# A helical minibinder against a Chitinivorax antitoxin

A phenylalanine on a loop near the N-terminus gave this site its character: in the starting model, side chains from two binder helices gathered around its ring. The target was a putative toxin-antitoxin system antitoxin component (TIGR02293 family) from Chitinivorax, possibly a single domain of it, and the binder was a three-helix miniprotein of 91 residues.

Target sequence: MPQAKPFTFVAVEAQDDGDDYSRLSQLLAIPVNDELGLAEQISAGLPLAAVAMLTNAGIKRSEIISLVAPARTLQHRQSKGEPLNPEESERAVRLARVLTQAEVVFAEHEAAIAWLRRPLQRFNGKSPLDMLKTDVGCRLVENYLNEIDEGYAA

Starting binder: DDEIEEIVNIVKQAYSNAFNVKKQAKAILRAADDDDDDDDDDAKAQAKNYKVFVKFILDSAKRFIKKKFKNPELLELAEELLEEAMEQLEQ

The two are predicted to dock like this:
């Protein structure tokens, strides 16, 4: 095997070091290092691989269809090689950010996923994932995650 | 030269993301082969889809670089790096 190439690429395994953009980059399959770059990626449209990565992270296809884009839209984009549109990309980013925040708060991926699916009385029996269907619902989930992270429910 | 380093870092990130997609797709294929008969087409379609998603990731990085950088010599560098990344992912 010749090894004269100057750019030998090495994959970095997923490491949860608290860098929001590193985890988002992995979850969404995009190069991103700051909020401006994230906005540019949303505007350009996320790759369909972002859906695959969210599914591999434990998000069910029914949840993707409910939160990001309808099944027929995803099938069409896959057949055409098209990225998500900006609105679908924003919803995928919203899901990824909440998942990342939950992973930090609960210190474990499986615990974060389980919590995101748990019906909660404070959300009138809806799960945190269900709340992500709206911007206001997402803010309520993020606020609750901040409360939990700060340690005490009073 | 700061731009060259930035492009190299973008492609490194895209490579790592594409590698993770490939790795996870292979794990899904191994987990799926114990199902009832008759549905092997879905597992095969998922196996073939990872190569499409790898291409989507690299194409996404290319679009991002083209939007951010205007110098045609930098864009040519980016394309060479992405081709090298794709070749390494085919291993």
């Amino acid at each position: 095997m010749p090894q004269a190439k100057p750019f030998t690429f090495v994959a970095v395994e997923a490491q949860d070091d608290g860098d929001d953009y590193s985890r988002l980059s992995q979850l969404l399959a995009i190069p991103v290092n700051d909020e401006l770059g994230l906005a540019e990626q949303i505007s350009a449209g996320l790759p369909l691989a972002a859906v695959a990565m969210l599914t591999n992270a434990g998000i069910k296809r029914s949840e993707i269809i409910s939160l990001v884009a309808p099944a027929r839209t995803l099938q069409h984009r896959q057949s055409k090689g098209e990225p998500l549109n900006p609105e679908e990309s924003e919803r995928a980013v919203r899901l990824a950010r909440v998942l990342t925040q939950a992973e930090v708060v609960f210190a474990e991926h499986e615990a974060a996923i389980a919590w995101l699916r748990r019906p909660l009385q404070r959300f009138n029996g809806k799960s945190p994932l269900d709340m992500l269907k709206t911007d206001v619902g997402c803010r309520l989930v993020e606020n609750y995650l901040n409360e939990i992270d700060e340690g005490y429910a009073a | 030269d700061d731009e060259i380093e930035e492009i190299v870092n973008i492609v490194k990130q895209a490579y790592s993301n594409a590698f993770n997609v490939k790795k996870q797709a292979k794990a899904i294929l191994r987990a799926a082969d114990d199902d009832d008969d008759d549905d092997d087409d879905d597992a095969k379609a998922q196996a073939k889809n990872y190569k499409v998603f790898v291409k989507f990731i690299l194409d996404s990085a290319k679009r991002f670089i083209k939007k951010k950088f205007k110098n045609p010599e930098l864009l040519e560098l980016a394309e060479e790096l992405l081709e090298e990344a794709m070749e390494q992912l085919e291993q």

Nothing was measured in the lab; every structure and every effect was a computed prediction. Each mutant was made from, and compared with, the working design, meaning the best one up to that point.

## The N-terminal loop and the Pro47 patch

The first substitution, Y15V, was on binder helix 1, where Tyr15 lay against the target's Phe9, Val10 and Ala11. The mutant was predicted to bind far worse and was dropped. It could not be placed on the target with any confidence, so there were no new contacts to read. A short, branched valine presumably could not cover the stretch of loop that the aromatic ring had spanned.

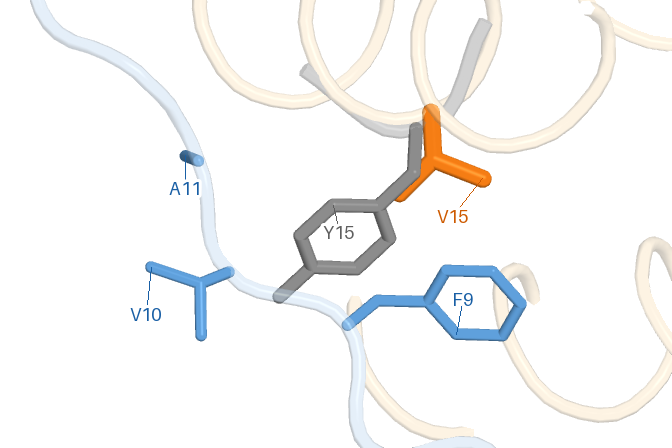
Y15V laid onto the earlier design's pose, with the old side chain in gray, the new one in orange, and target Phe9, Val10 and Ala11 in blue. Throughout, dashed lines are the polar contacts of just the one model drawn; only those that persist from model to model count as bonds in the text.

On helix 2, F56S replaced a ring that rested on the target's Leu48 and Gly81. This mutant scored far above the starting binder and became the working design. Ser56 sat against target Pro47 and hydrogen-bonded to the backbone of Ala49, although binder Asn17 lost some of its hydrogen bonds. The ring had probably been too bulky here, whereas a small hydroxyl could approach the main chain where a target helix begins.

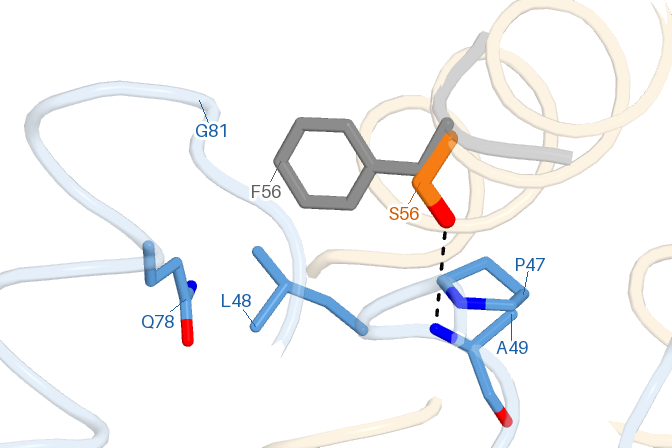
F56S beside target Pro47, Leu48, Ala49, Gln78 and Gly81.

Back on helix 1, F19Y added a hydroxyl to a ring that touched target Ala11. Predicted binding was essentially unchanged, and Phe19 stayed. The tyrosine made the same contact, and its hydroxyl found no partner on the target.

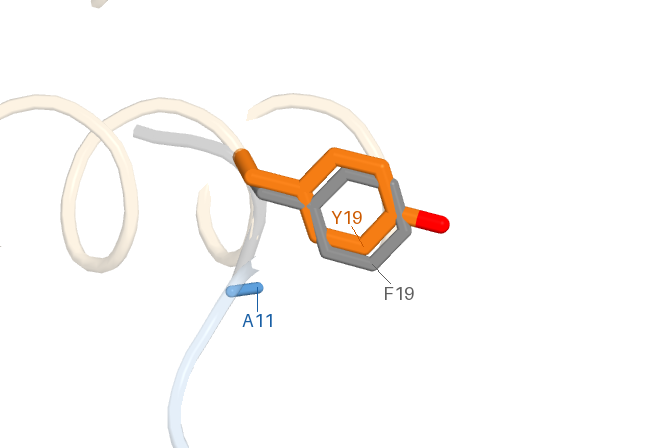
F19Y next to target Ala11.

S60W put the largest side chain in place of a helix 2 serine that touched target Pro47. The mutant scored level with the working design and was not kept. Trp60 spread over the target's Ile30, Pro31, Gln41 and Pro47 and hydrogen-bonded to Gln41. Meanwhile binder Ile10 left Pro31 and Gln13 lost its bond to the Val32 backbone, so gains on helix 2 may have been offset on helix 1.

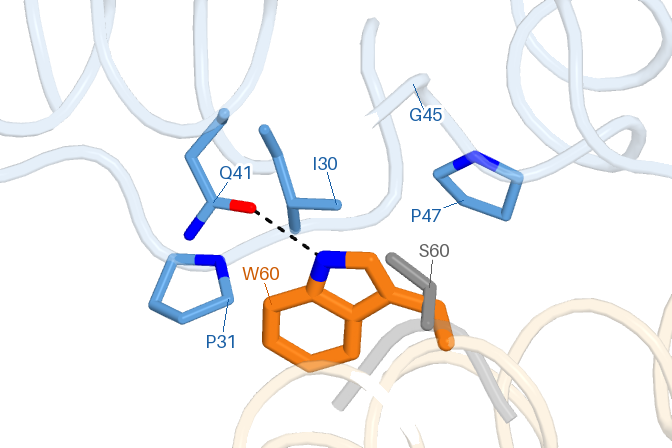
S60W among target Ile30, Pro31, Gln41, Gly45 and Pro47.

## Pro31, Phe7 and the Gly45 turn

The next mutant combined Q13V and A85F. Gln13, on helix 1, lay on target Pro31 and hydrogen-bonded to the Val32 backbone, while Ala85, on helix 3, touched target Phe9. Together the substitutions were predicted to impair binding, and both were discarded. Val13 kept the Pro31 contact but could not make the hydrogen bond. Phe85 only grazed Phe9, and binder Glu84 lost its contact with that ring. Either the missing bond or crowding near Phe9 could have been responsible.

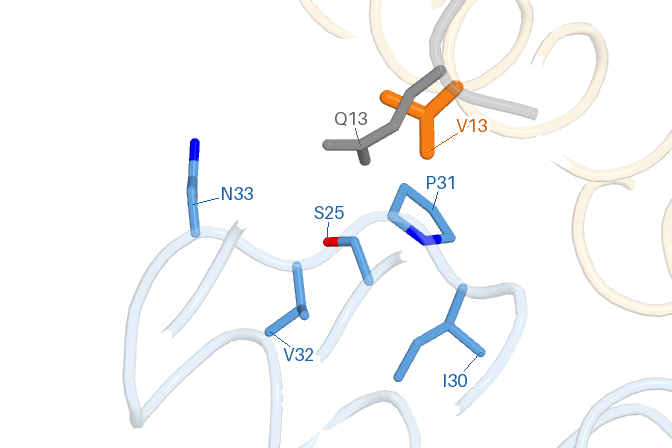
Q13V with target Ser25, Ile30, Pro31, Val32 and Asn33.

V8T exchanged a helix 1 valine that just brushed target Phe7 for a polar residue of similar shape. It made no appreciable difference in silico, so Val8 remained. Thr8 met Phe7 just as lightly, suggesting that little depended on this contact.

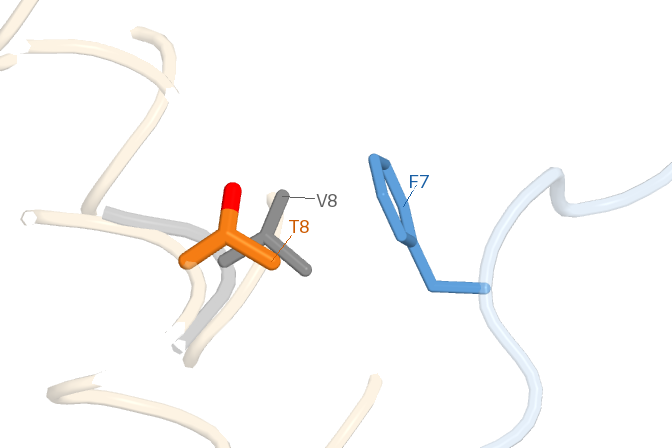
V8T near target Phe7.

R63K kept the positive charge of a helix 2 arginine that hydrogen-bonded to the backbone of target Gly45 and leaned on Pro83. The lysine mutant was predicted to bind more weakly and was set aside. Lys63 shifted to target Ala44, touching it and bonding to its backbone, but gave up both original contacts. The length and flat guanidinium group of arginine seemed to matter beyond charge alone.

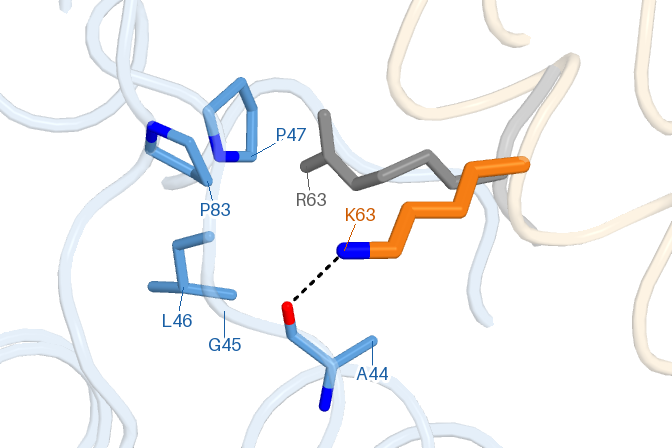
R63K with target Ala44, Gly45, Leu46, Pro47 and Pro83.

With S60N, the serine beside target Pro47 became an amide. This was predicted to improve binding, and the mutant took over as the working design. Asn60 kept the Pro47 contact and hydrogen-bonded to the target's Gln41 and Gly45 backbone; nearby, binder Arg63 gained a bond to the Ala44 backbone. Tryptophan had also reached Gln41, without net benefit, so the advantage more likely lay in a compact side chain that engaged the main chain without displacing helix 1 contacts.

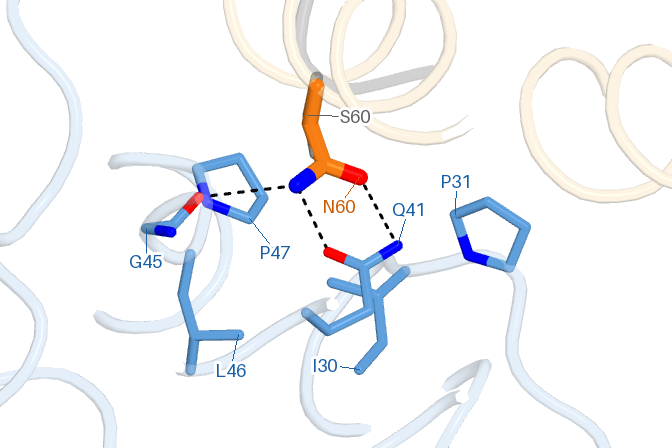
S60N among target Ile30, Pro31, Gln41, Gly45, Leu46 and Pro47.

## The helical surfaces around Met53 and Ala44

Q24I and K67M came as a pair. Gln24, on helix 1, hydrogen-bonded to target Asn56, and Lys67, on helix 2, hydrogen-bonded to target Ser43 and touched Ala44. The double mutant outperformed the working design in silico, and both substitutions were carried forward. Ile24 settled against the target's Met53 and Asn56, and Met67 against Glu40 and Ala44. Each traded a hydrogen bond for nonpolar packing, which plausibly suited these helical surfaces, but their shares could not be separated.

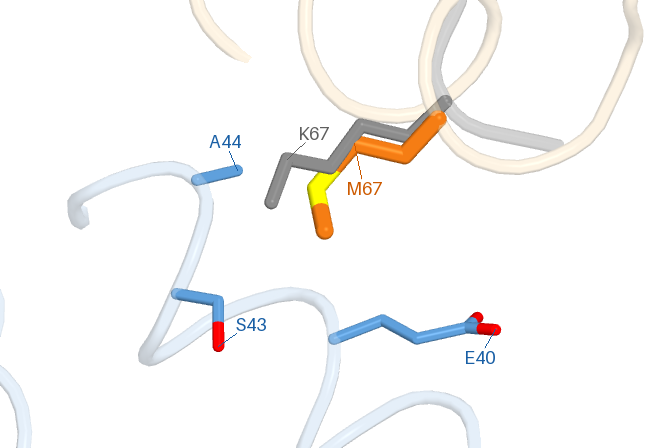
K67M against target Glu40, Ser43 and Ala44.

N20L changed a helix 1 asparagine that made only glancing contact with target Met53. The mutant was predicted to bind about as well as before and was not retained. Leu20 did pack against the target's Gln26 and Met53, but binder Ser56 lost touch with Leu48 and binder Leu81 with Phe9, perhaps cancelling any gain.

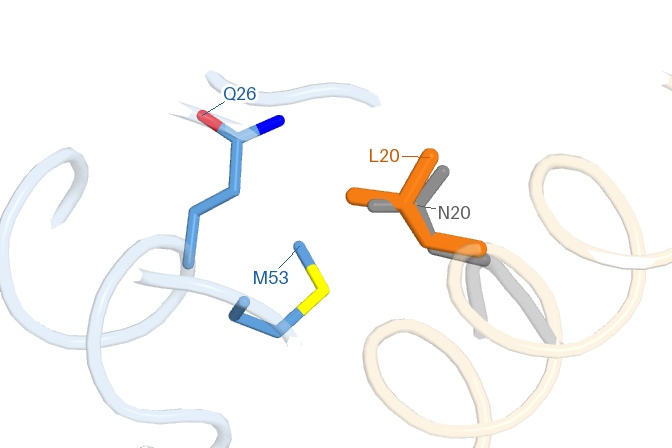
N20L beside target Gln26 and Met53.

Q13V then returned alongside I24Q, altering the glutamine that met the target's Pro31 and Val32 backbone and the isoleucine that lay on Met53 and Asn56. The pair scored below the working design, which kept Gln13 and Ile24. Val13 again lacked the backbone bond, while Gln24 recovered its bond to Asn56 but left Met53. On helix 2, Asn60 and Arg63 each lost a bond to the target backbone. Both mutants containing Val13 had fared worse, casting suspicion on it, though it was never tested alone.

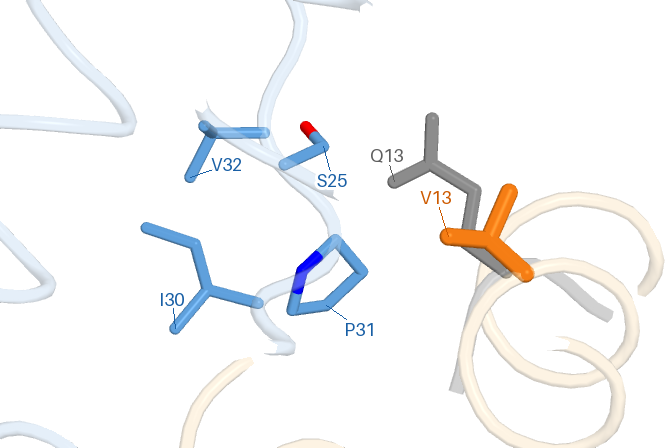
Q13V with target Ser25, Ile30, Pro31 and Val32.

## Around Phe9 and along the rim

K12Q removed the charge from a helix 1 lysine that ran alongside target Phe9. The predicted effect was negligible, and Lys12 stayed. Gln12 held on to Phe9 and added a hydrogen bond to the backbone of target Val10. On an exposed loop, such a bond may do little more than replace one made with water.

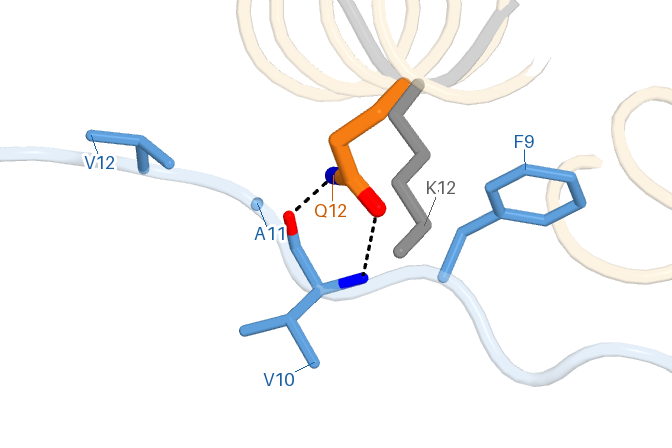
K12Q along target Phe9, Val10, Ala11 and Val12.

On helix 3, Q88E altered a glutamine that touched the target's Thr8 and Phe9 and hydrogen-bonded to the backbone of Phe7 and Phe9. The mutant scored on a par with the working design and was not adopted. Glu88 retained only the packing against Phe9, so those hydrogen bonds apparently contributed little.

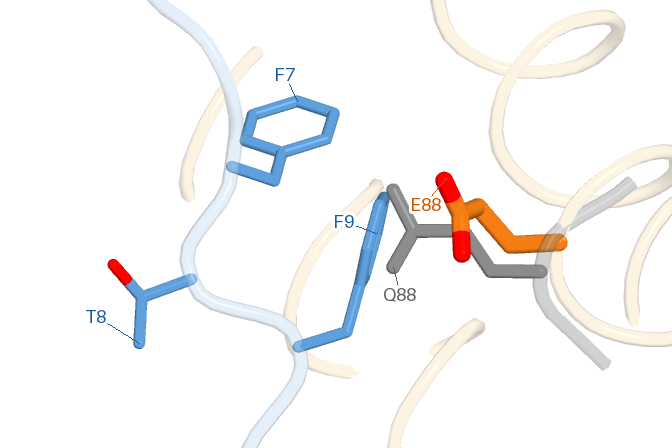
Q88E beside target Phe7, Thr8 and Phe9.

L82I swapped isomers at a helix 3 position with no lasting target contact. Predicted binding held steady, and the leucine was kept. Ile82 likewise stayed clear of the target, which probably explained the indifference.

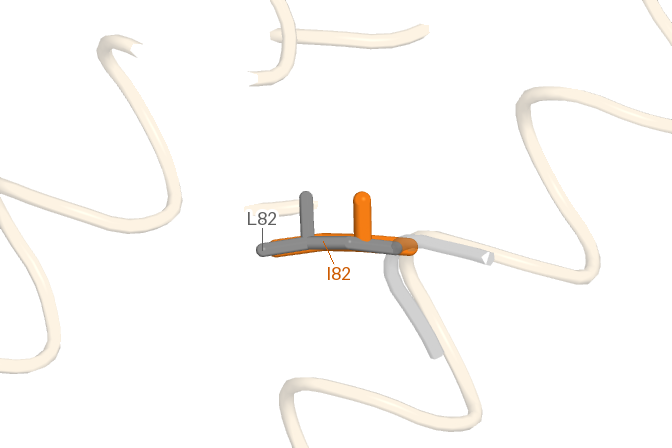
L82I, with no target residue near enough to be drawn.

V8Q revisited binder Val8, which by then had no persistent contact with the target. This mutant scored much like the working design and was left behind. Gln8 found no partner either, and together with the threonine result it suggested a tolerant position.

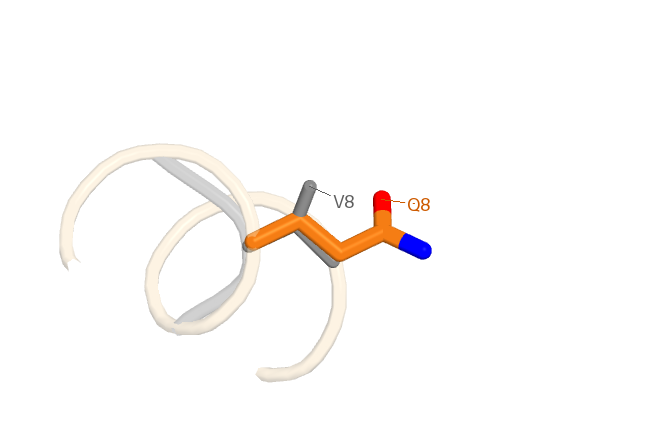
V8Q, with no target residue within drawing range.

E5A and Q46F were made together. Glu5, on helix 1, had no regular target contact, and Gln46, on helix 2, skimmed target Gln78. The pair neither improved nor impaired predicted binding, and neither was kept. Ala5 remained out of contact, while Phe46 reached target Ala52, a patch perhaps too small to matter.

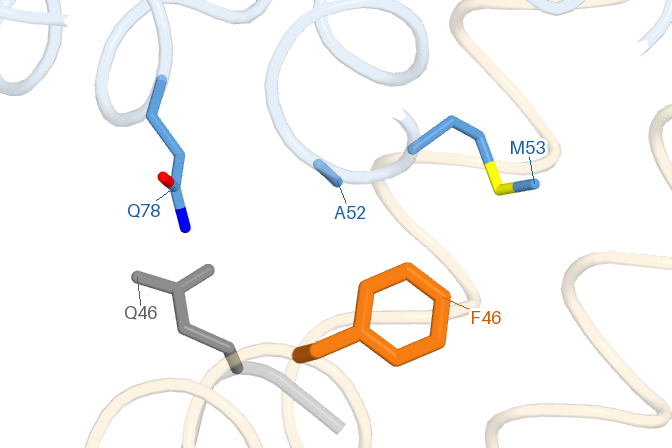
Q46F near target Ala52, Met53 and Gln78.

Another mutant joined K12R, at the lysine on target Phe9, with I57S, at a helix 2 isoleucine that packed against the target's Ala29 and Ala49. It underperformed in silico, and the working design stood. Arg12 moved from Phe9 to Phe7. Ser57 made only faint contact with Ala29, Pro47 and Ala49, and binder Phe53 lost target Ala52. A gap left by the isoleucine seemed the likelier cause, since position 12 had tolerated glutamine, but the arginine could not be ruled out.

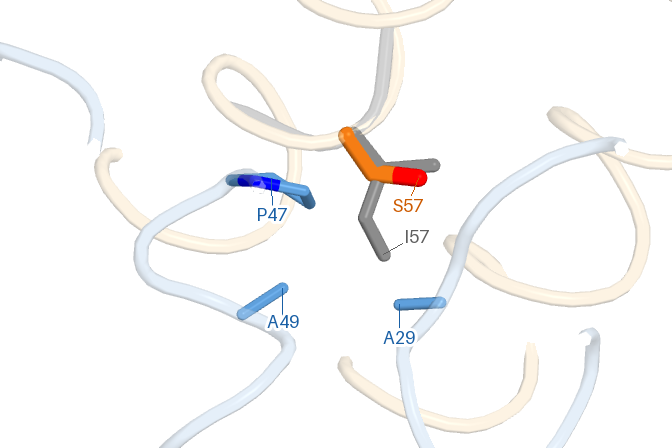
I57S facing target Ala29, Pro47 and Ala49.

E84M replaced a helix 3 glutamate that lay against target Phe9. No real change in binding was predicted, so Glu84 remained. Met84 packed on target Phe7 instead, and binder Gln88 lost its bond to the Phe7 backbone; one modest contact seemed to have been traded for another.

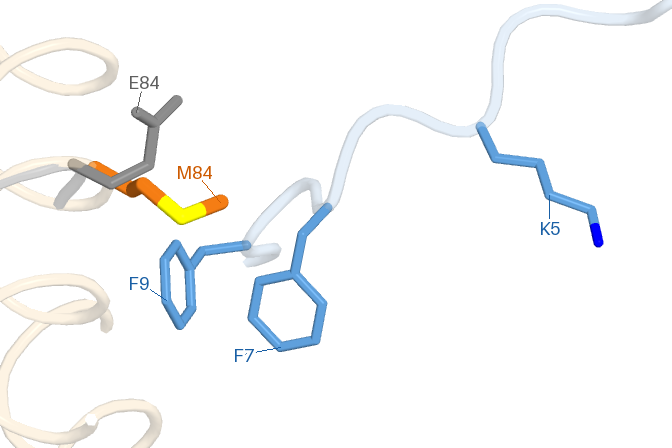
E84M with target Lys5, Phe7 and Phe9.

## The interface as a whole

The best design carried Q24I, F56S, S60N and K67M. It was predicted to bind far better than the starting binder, and its interface was modelled with confidence.

Final binder: DDEIEEIVNIVKQAYSNAFNVKKIAKAILRAADDDDDDDDDDAKAQAKNYKVFVKSILDNAKRFIKMKFKNPELLELAEELLEEAMEQLEQ

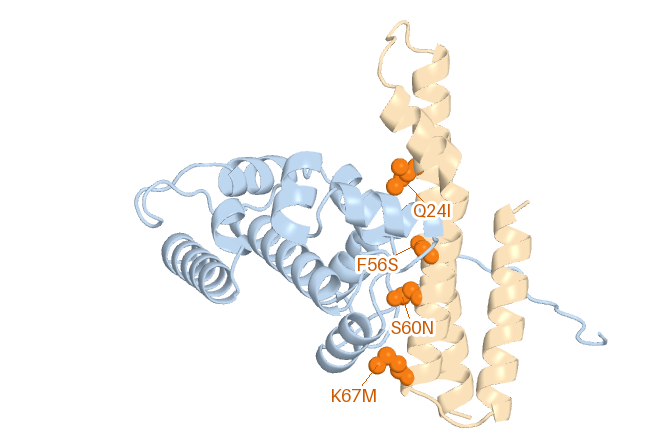
The final complex, with the target in pale blue, the binder in pale orange, and side chains that differ from the start as orange spheres.

The predictions favored a binder that covered the target's Phe9 loop with a large side chain, Tyr15, backed by Val11, Lys12 and helix 3. Along helix 2 they favored polar groups able to reach the target backbone from Ala44 to Ala49: a small serine at binder position 56, asparagine at 60 and arginine at 63. Binder Phe53 and Phe64 flanked this stretch with aromatic packing, though neither was varied.

On weaker evidence, drawn from paired substitutions, they also favored binder Gln13 at the Val32 backbone, Ile57 between the target's two alanines, and nonpolar Ile24 and Met67 on the helical surfaces. The changes to avoid were valine at binder position 15, phenylalanine at 56 and lysine at 63, and probably valine at 13 and serine at 57. Extra bulk at 60 and the substitutions tried at 5, 8, 12, 19, 20, 46, 82, 84 and 88 brought no predicted gain, even when they added contacts.